The target was transcription elongation factor GreA.

Target sequence: MKEIPVLEKLREEVKKIERELRVELPKELQKAAAHGDLRENAEYQAAKERQSYLNARLVHLTQRINALSSIRLEDIPKDRVAFGSKVYLEDTETGREVVYELVTPEEVEPKEGKISVSSPIGRALLGKQEGDVVTIHLPSGIKEYEVCRIETLHDILREDL

Starting binder sequence: PYYRRLPSPQTAELFEKLLEIVEEDDLDADEIELLRLMMFPAEEYSDPEMRDFLRRVFIEEAERARRQ

Backbone model:
């Protein structure tokens, strides 16, 4: 079964964090604690804050890896917008095309059209079929987009039989 | 700063990414709101106080960047 490319990236990040937590930070903490004055206390506190941040990040990344690893290609619909779909939208007023790709929060790149599947727009697109209309409420007014074309994860990964 | 009121490290990371975009580009209010609707989990929008807080911070940072 083919894995989503982001999993390899996330697993490498986990390895880096685990090494820092296991190897680098214990050395920094031990060194800072050995000096015992106010300067060393500041270094000790910075290392403790870094440790707390890395532990929280490790928990988050592990949760995301587990969730992403459970995605099975056969469970993804072929006829509607789903996780990993590339969605071609048309502004119903101007005819201008907008393209979004529904990705994980870790893959979000708005300038490339990669939007979070858990975001309001991502959720509004989930389950939509070609011809459906999506409404977005902006400060200047309401924008209306028609779903013109959907490329599912099956199409994007070019899955072989 | 205001970021410490965010509910999670994951939301804080997304917020920093949004700030980088706002500082690099000259975005109008529609574009900023669209970014918020593209990036953050829908759960963040179920809390009116957090929604309003995020909007204010984004607008203030965008205006500050434009003055530079």
């Amino acid at each position: 079964m083919k894995e989503i490319p982001v999993l390899e990236k996330l697993r490498e990040e986990v390895k880096k964090i685990e090494r820092e937590l296991r190897v680098e930070l214990p050395k920094e903490l031990q060194k800072a604690a050995a000096h015992g004055d106010l300067r060393e206390n500041a270094e000790y506190q910075a290392a403790k804050e870094r440790q707390s941040y890395l532990n929280a990040r490790l928990v988050h990344l592990t949760q995301r890896i587990n969730a992403l690893s459970s995605i099975r290609l056969e469970d993804i619909p072929k006829d509607r917008v789903a996780f990993g779909s590339k969605v071609y939208l048309e502004d119903t007023e101007t005819g201008r095309e907008v393209v979004y790709e529904l990705v994980t929060p870790e893959e979000v790149e708005p300038k490339e059209g990669k939007i979070s599947v858990s975001s309001p727009i991502g959720r509004a697109l989930l389950g939509k079929q070609e011809g459906d209309v999506v409404t977005i409420h902006l400060p200047s007014g309401i924008k209306e987009y028609e779903v013109c074309r959907i490329e599912t994860l099956h199409d994007i990964l070019r899955e072989d039989l | 700063p205001y970021y410490r009121r965010l509910p999670s490290p994951q939301t804080a990371e997304l917020f920093e990414k949004l700030l980088e975009i706002v500082e690099e580009d000259d975005l109008d209010a529609d574009e900023i709101e669209l970014l918020r609707l593209m990036m953050f989990p829908a759960e963040e929008y179920s809390d009116p106080e957090m929604r309003d807080f995020l909007r204010r911070v984004f607008i203030e940072e965008a205006e500050r960047a434009r003055r530079q």

All structures and binding effects described here are computed predictions, and none was measured.

## Design 1: positions 14, 37 and 41

The binder received L to N at position 14, L to Q at 37 and P to A at 41. L14 had grazed target P105, and P41 target S118 and S119. L37 had rested on target P120 and I121, its backbone hydrogen-bonding to S119 and I121.

The combination was predicted to be severely damaging. No reliable binding arrangement emerged to show why, and the starting binder remained the working design.

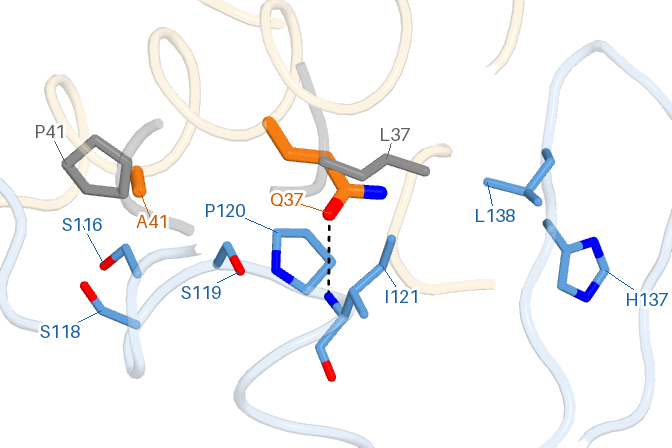
L to Q at 37 and P to A at 41 near target S118 to I121, with old side chains gray, new ones orange and target residues blue. Here and below, any dashes link polar atoms that lie close in one sampled model; the description keeps to bonds found in a majority of the models.

## Design 2: positions 17 and 41

The mutations were K to S at position 17 and P to D at 41. Binder K17 had formed a salt bridge with target E109 and a hydrogen bond to the V108 backbone, while P41 made only glancing contact.

This pair was computed to be highly unfavorable and was dropped. Its placement was uncertain. Serine is short and uncharged, so losing the salt bridge may have contributed, though the aspartate could also be responsible.

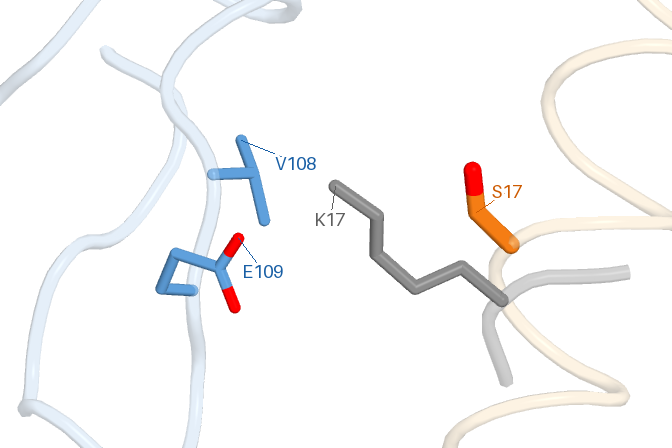
K to S at 17, overlaid on the earlier pose beside target V108 and E109.

## Design 3: position 37

A single mutation, L to M at position 37, replaced the second-helix leucine lying against target P120 and I121.

It was predicted to be tolerated, with no clear gain, so the working design stood. Methionine kept leucine's contacts and also reached target I136, suggesting that either nonpolar side chain suited this patch.

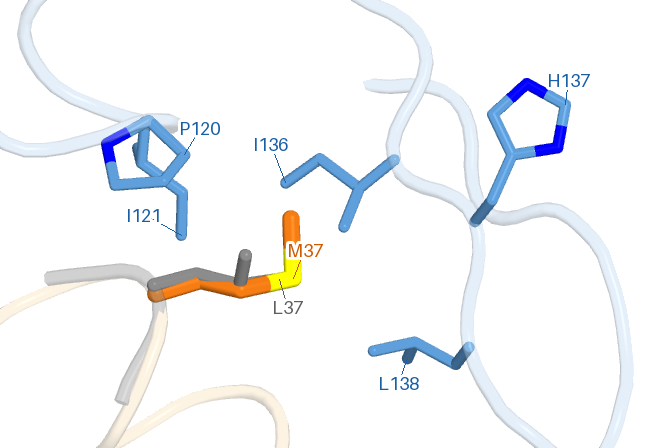
L to M at 37 near target P120, I121 and I136.

## Design 4: positions 14, 37 and 42

L to N at position 14 and L to Q at 37 returned, now with A to V at 42. Besides the leucine contacts described above, binder A42 had touched target P120 and R123 and shared a backbone hydrogen bond with S118.

These mutations were expected to enhance affinity, and this became the working design. N14 hydrogen-bonded to the backbone of target P105. Q37 kept leucine's contacts and added a bond to the target H137 backbone, while V42 also touched S119. The amides plausibly helped by satisfying exposed backbone groups, although neither was tested alone and both had been present in design 1.

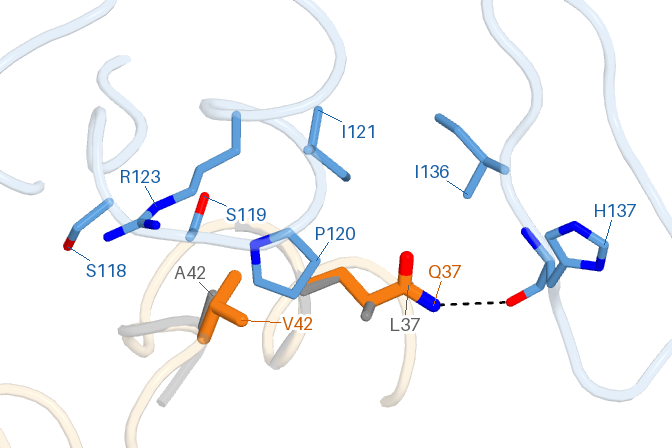
L to Q at 37 and A to V at 42 near target S118 to I121, R123 and H137.

## Design 5: positions 33, 41 and 47

Next came E to D at position 33, P to A at 41 and D to N at 47. Binder E33 had lain against target L138 and P139, P41 had skimmed the surface, and D47 had no lasting contact.

A large reduction in affinity was expected, and the mutations were discarded. The complex could not be modelled confidently, and the old contacts offered little explanation.

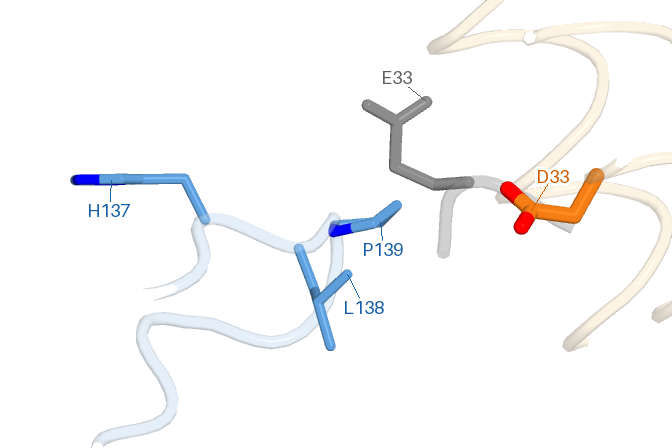
E to D at 33, overlaid on the earlier pose near target L138 and P139.

## Design 6: positions 10, 17 and 38

This design combined Q to I at position 10, K to R at 17 and M to V at 38. Binder Q10 had touched target H60, P105 and E106, hydrogen-bonding to the P105 backbone. K17 had held target V108 and E109, and M38 had nestled against Y100, P110 and I115.

The set was computed to be unfavorable and was not kept. R17 preserved lysine's interactions, but I10 touched only P105, without the hydrogen bond. V38 met target I121 but lost Y100 and P110. A missing amide at 10 and a shorter side chain at 38 were both plausible causes.

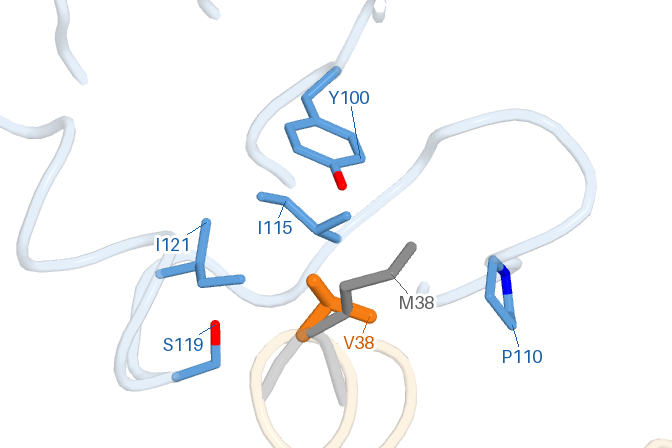
M to V at 38 among target Y100, P110, I115 and I121.

## Design 7: positions 1, 8, 33 and 42

The mutations were P to G at position 1, S to N at 8, E to D at 33 and V to E at 42. Binder P1 and S8 had no persistent contacts. E33 had touched target L138 and P139, and V42 target S119, P120 and R123.

Predicted to be advantageous, all four entered the working design. E42 formed a salt bridge with target R123, N8 brushed H60, D33 retained only P139, and G1 remained free. The new charge pair was a plausible source of the gain, but it was not isolated here.

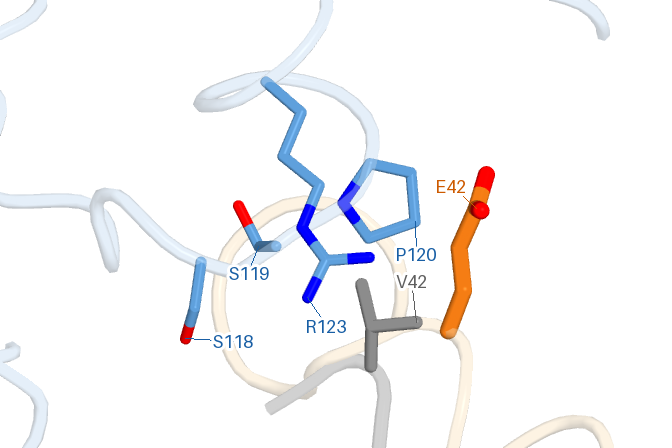
V to E at 42 beside target P120 and R123.

## Design 8: position 38

M to I at position 38 altered the binder side chain seated against target Y100, P110 and I115.

The mutation was computed to be roughly neutral and was not adopted. Isoleucine exchanged target Y100 for I121 while keeping P110, I115 and the backbone bonds. This hydrophobic site apparently accepted another shape of similar bulk.

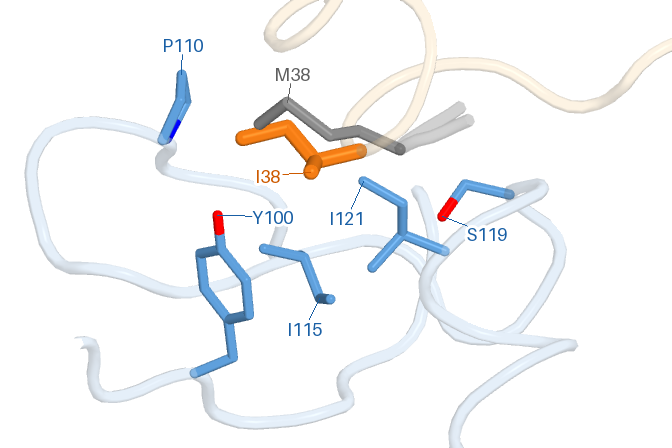
M to I at 38 among target Y100, P110, I115 and I121.

## Design 9: position 37

Q to E at position 37 replaced the binder amide that lay on target P120 and I121 and bonded to the H137 backbone.

This was expected to reduce affinity sharply, so glutamine stayed. E37 lost the H137 bond, and binder D30 lost its contacts with target L138 and the S140 backbone. Since leucine and methionine had managed without the H137 bond, the likelier problem was a negative charge in largely nonpolar surroundings.

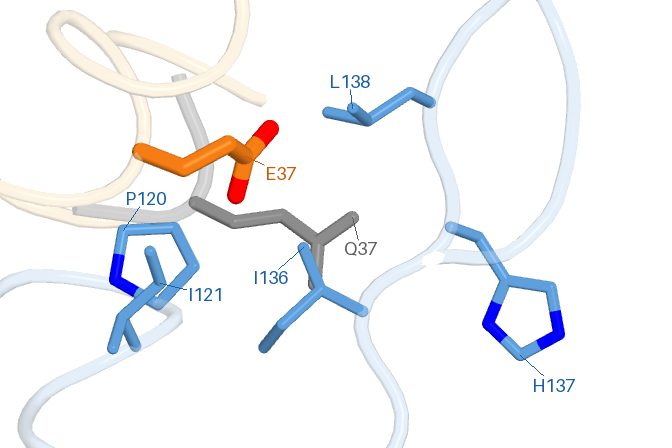
Q to E at 37 near target P120, I121 and H137.

## Design 10: positions 9, 10 and 33

The binder received P to Y at position 9, Q to N at 10 and D to E at 33. P9 had touched target H60, Q10 had spanned H60, P105 and E106, and D33 had touched P139.

The result was predicted to be damaging and was set aside. Y9 lay against target R57, whose salt bridge with binder E13 disappeared. N10 bonded to target E106 but lost H60 and P105, while E33 regained L138. Asparagine may have been too short to span glutamine's site.

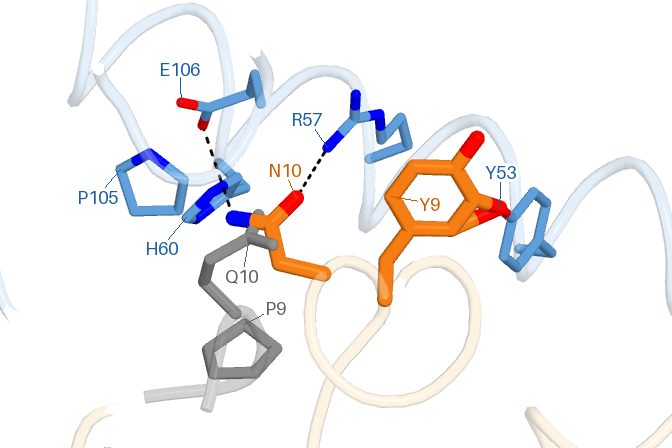
Q to N at 10 and P to Y at 9 near target R57, H60, P105 and E106.

## Design 11: positions 17, 34, 35 and 40

This design carried K to N at position 17, L to F at 34, L to K at 35 and F to M at 40. Binder K17 had paired with target E109. L34 had contacted target I121, I136 and L138, L35 had covered P110, and F40 had grazed S119 and P120.

Together they were computed to be strongly unfavorable and were rejected. With no dependable pose, a lost salt bridge, crowding at 34 and a charge on a nonpolar contact at 35 all remained possible causes.

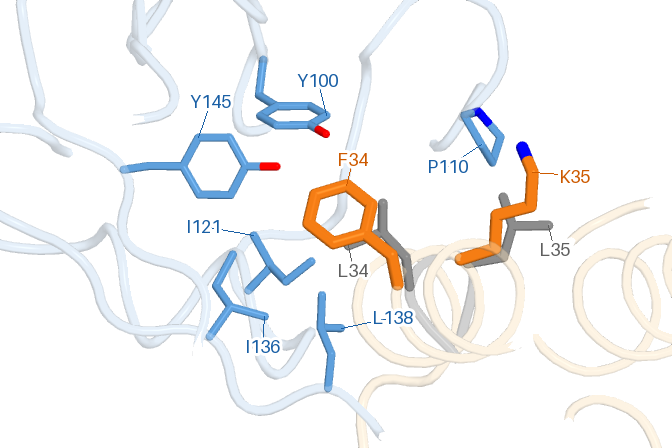
L to F at 34 and L to K at 35 near target P110, I121, I136 and L138.

## Design 12: positions 13 and 41

E to A at position 13 accompanied P to A at 41. Binder E13 had formed a salt bridge with target R57, and P41 had rested on S118.

The pair was expected to enhance affinity and joined the working design. A13 had no stable contact, and A41 only brushed target S118 to P120. The contacts did not explain the gain. Alanine at 41 had also appeared in designs 1 and 5, so its effect could not be read from those combinations.

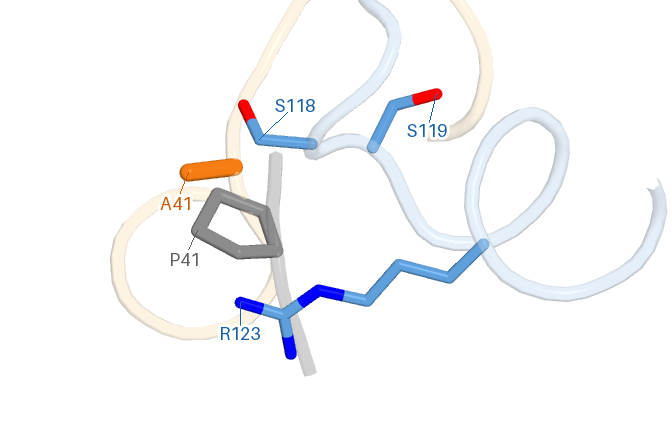
P to A at 41 near target S118, S119 and R123.

## Design 13: positions 39 and 45

The mutations were M to N at position 39 and Y to L at 45. Binder M39 had covered target V108 and P110, and Y45 had lain on P120.

They were predicted to be very damaging and were not retained. No trustworthy complex resulted. Both side chains became smaller, possibly leaving these nonpolar surfaces poorly covered.

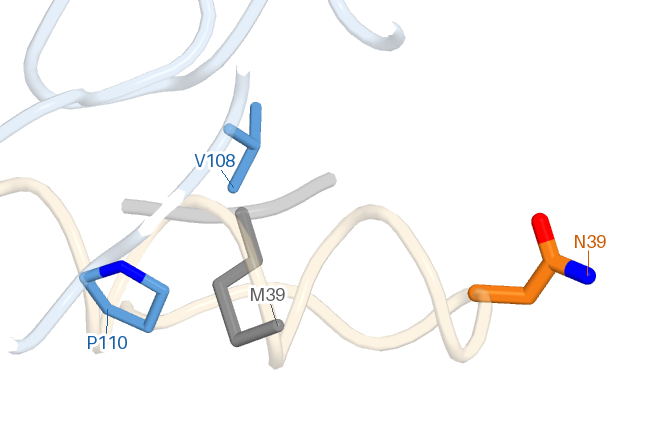
M to N at 39, overlaid on the earlier pose beside target V108 and P110.

## Design 14: positions 9, 25, 37 and 39

P to Q at position 9 was joined by D to Y at 25, Q to M at 37 and M to S at 39. Binder P9 had touched target A56, R57 and H60, and D25 had skimmed K111. Q37 had bonded to target H137, and M39 had covered V108 and P110.

Affinity was expected to fall steeply, leaving the working design unchanged. The binder had no convincing placement. As in design 13, a small polar residue had replaced M39, which hinted at a need for nonpolar bulk there.

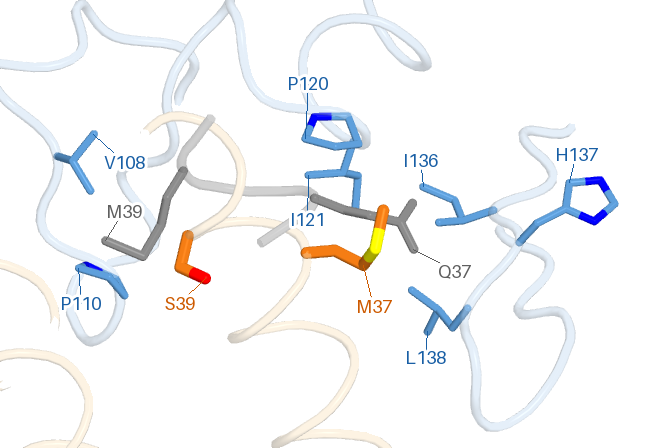
Q to M at 37 and M to S at 39 near target V108, P110, I121 and H137.

## Design 15: position 42

E to V at position 42 restored an earlier residue. In the working design, binder E42's only steady contact was a backbone hydrogen bond with target S118.

The reversal was computed to be highly unfavorable, so glutamate stayed. No reliable pose showed why. Attraction to nearby target R123 may have mattered, but valine had been acceptable in design 4, suggesting dependence on the surrounding sequence.

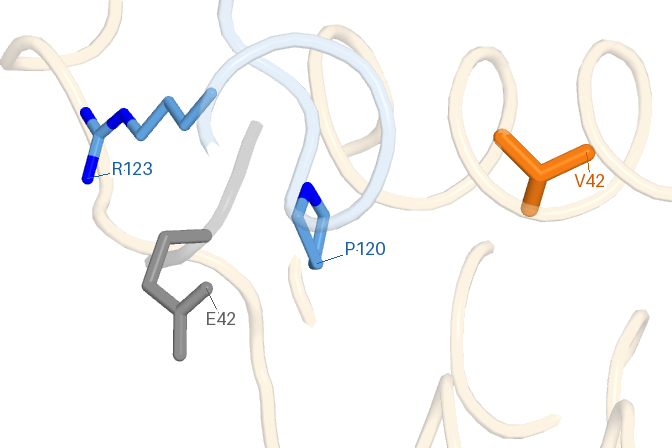
E to V at 42, overlaid on the earlier pose near target P120 and R123.

## Design 16: position 36

R to M at position 36 changed a residue in the binder's second helix that had no sustained target contact.

This mutation was predicted to be advantageous and was carried forward. M36 also lacked a steady contact, but binder L34 regained target I136, and M38 recovered a backbone bond to target S119. The benefit was probably indirect, perhaps through a better-seated helix.

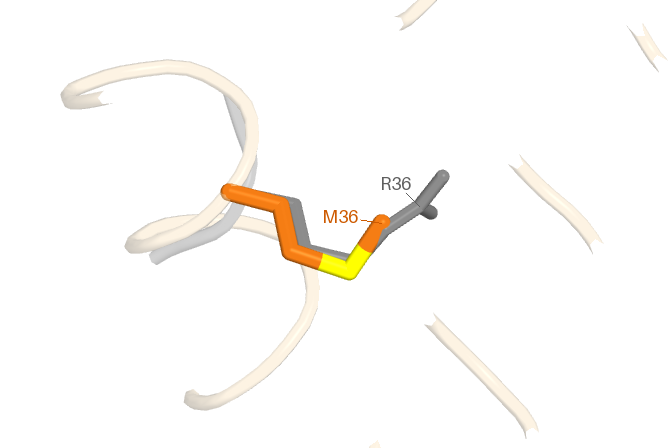
R to M at 36, with no target residue close enough to be drawn.

## Design 17: positions 13 and 40

A to M at position 13 was paired with F to K at 40. Binder A13 had only grazed target Y53 and R57, and F40 target S118 to P120.

The pair was expected to reduce affinity greatly and was dropped. No credible pose emerged, and such light contacts did not explain the loss. F40 might have supported the binder's own fold.

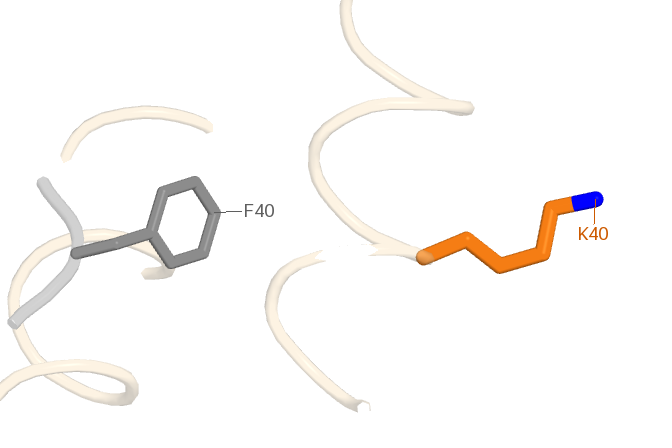
F to K at 40, overlaid on the earlier pose, with no target residue close enough to be drawn.

## Design 18: positions 13, 24, 38 and 45

The mutations were A to Y at position 13, E to D at 24, M to Q at 38 and Y to R at 45. Binder A13 had brushed target Y53 and R57, and E24 target K111. M38 had contacted target Y100, P110 and I115, and Y45 had covered P120.

This set was predicted to be severely damaging and was discarded. The binding arrangement was unresolved, though polar replacements at two nonpolar contacts, 38 and 45, were plausible culprits.

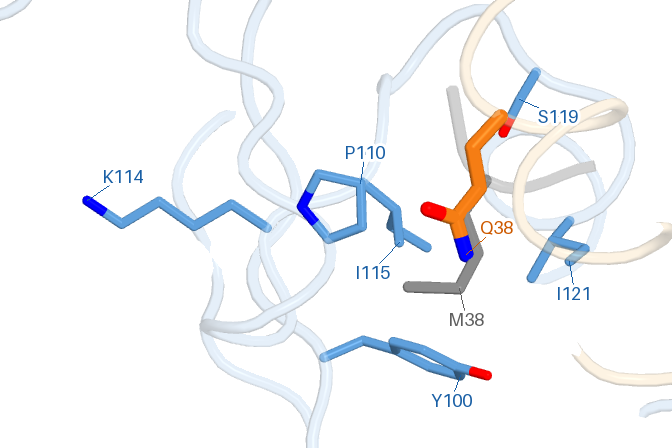
M to Q at 38 among target Y100, P110, I115 and I121.

## What the predictions favored

Design 16 was the best overall, with a confidently modelled interface and far stronger predicted binding than the starting binder.

Final binder sequence: GYYRRLPNPQTAANFEKLLEIVEEDDLDADEIDLLMQMMFAEEEYSDPEMRDFLRRVFIEEAERARRQ

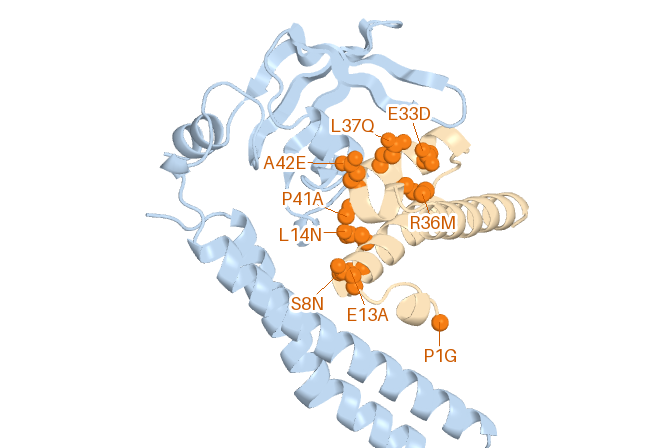
The final complex, with the target pale blue, the binder pale orange and side chains that differ from the start as orange spheres.

The predictions favored a nonpolar center, with binder L34, L35, M38 and M39 covering target Y100, V108, P110, I115, I121, I136 and L138, and Y45 lying on P120. Isoleucine could substitute at 38. Backbone groups at binder positions 37, 38 and 42 hydrogen-bonded to the target stretch from S116 to I121.

Around this center, the favored binder placed neutral amides where they could reach target backbone: Q10 and N14 at P105, and Q37 at H137. Complementary charges lined the edges, with binder K17 facing target E109, D25 facing K111, and E42 and E43 facing R123. Binder D30 hydrogen-bonded to target S140. Methionine was preferred to arginine at 36, despite making no steady contact.

The clearest things to avoid were a negative charge at 37 and, in the later sequence, valine in place of E42. Combinations that removed the positive charge at 17, replaced Q10, or put small or polar residues at 38 and 39 were also computed to be unfavorable, although those mutations were never tested alone.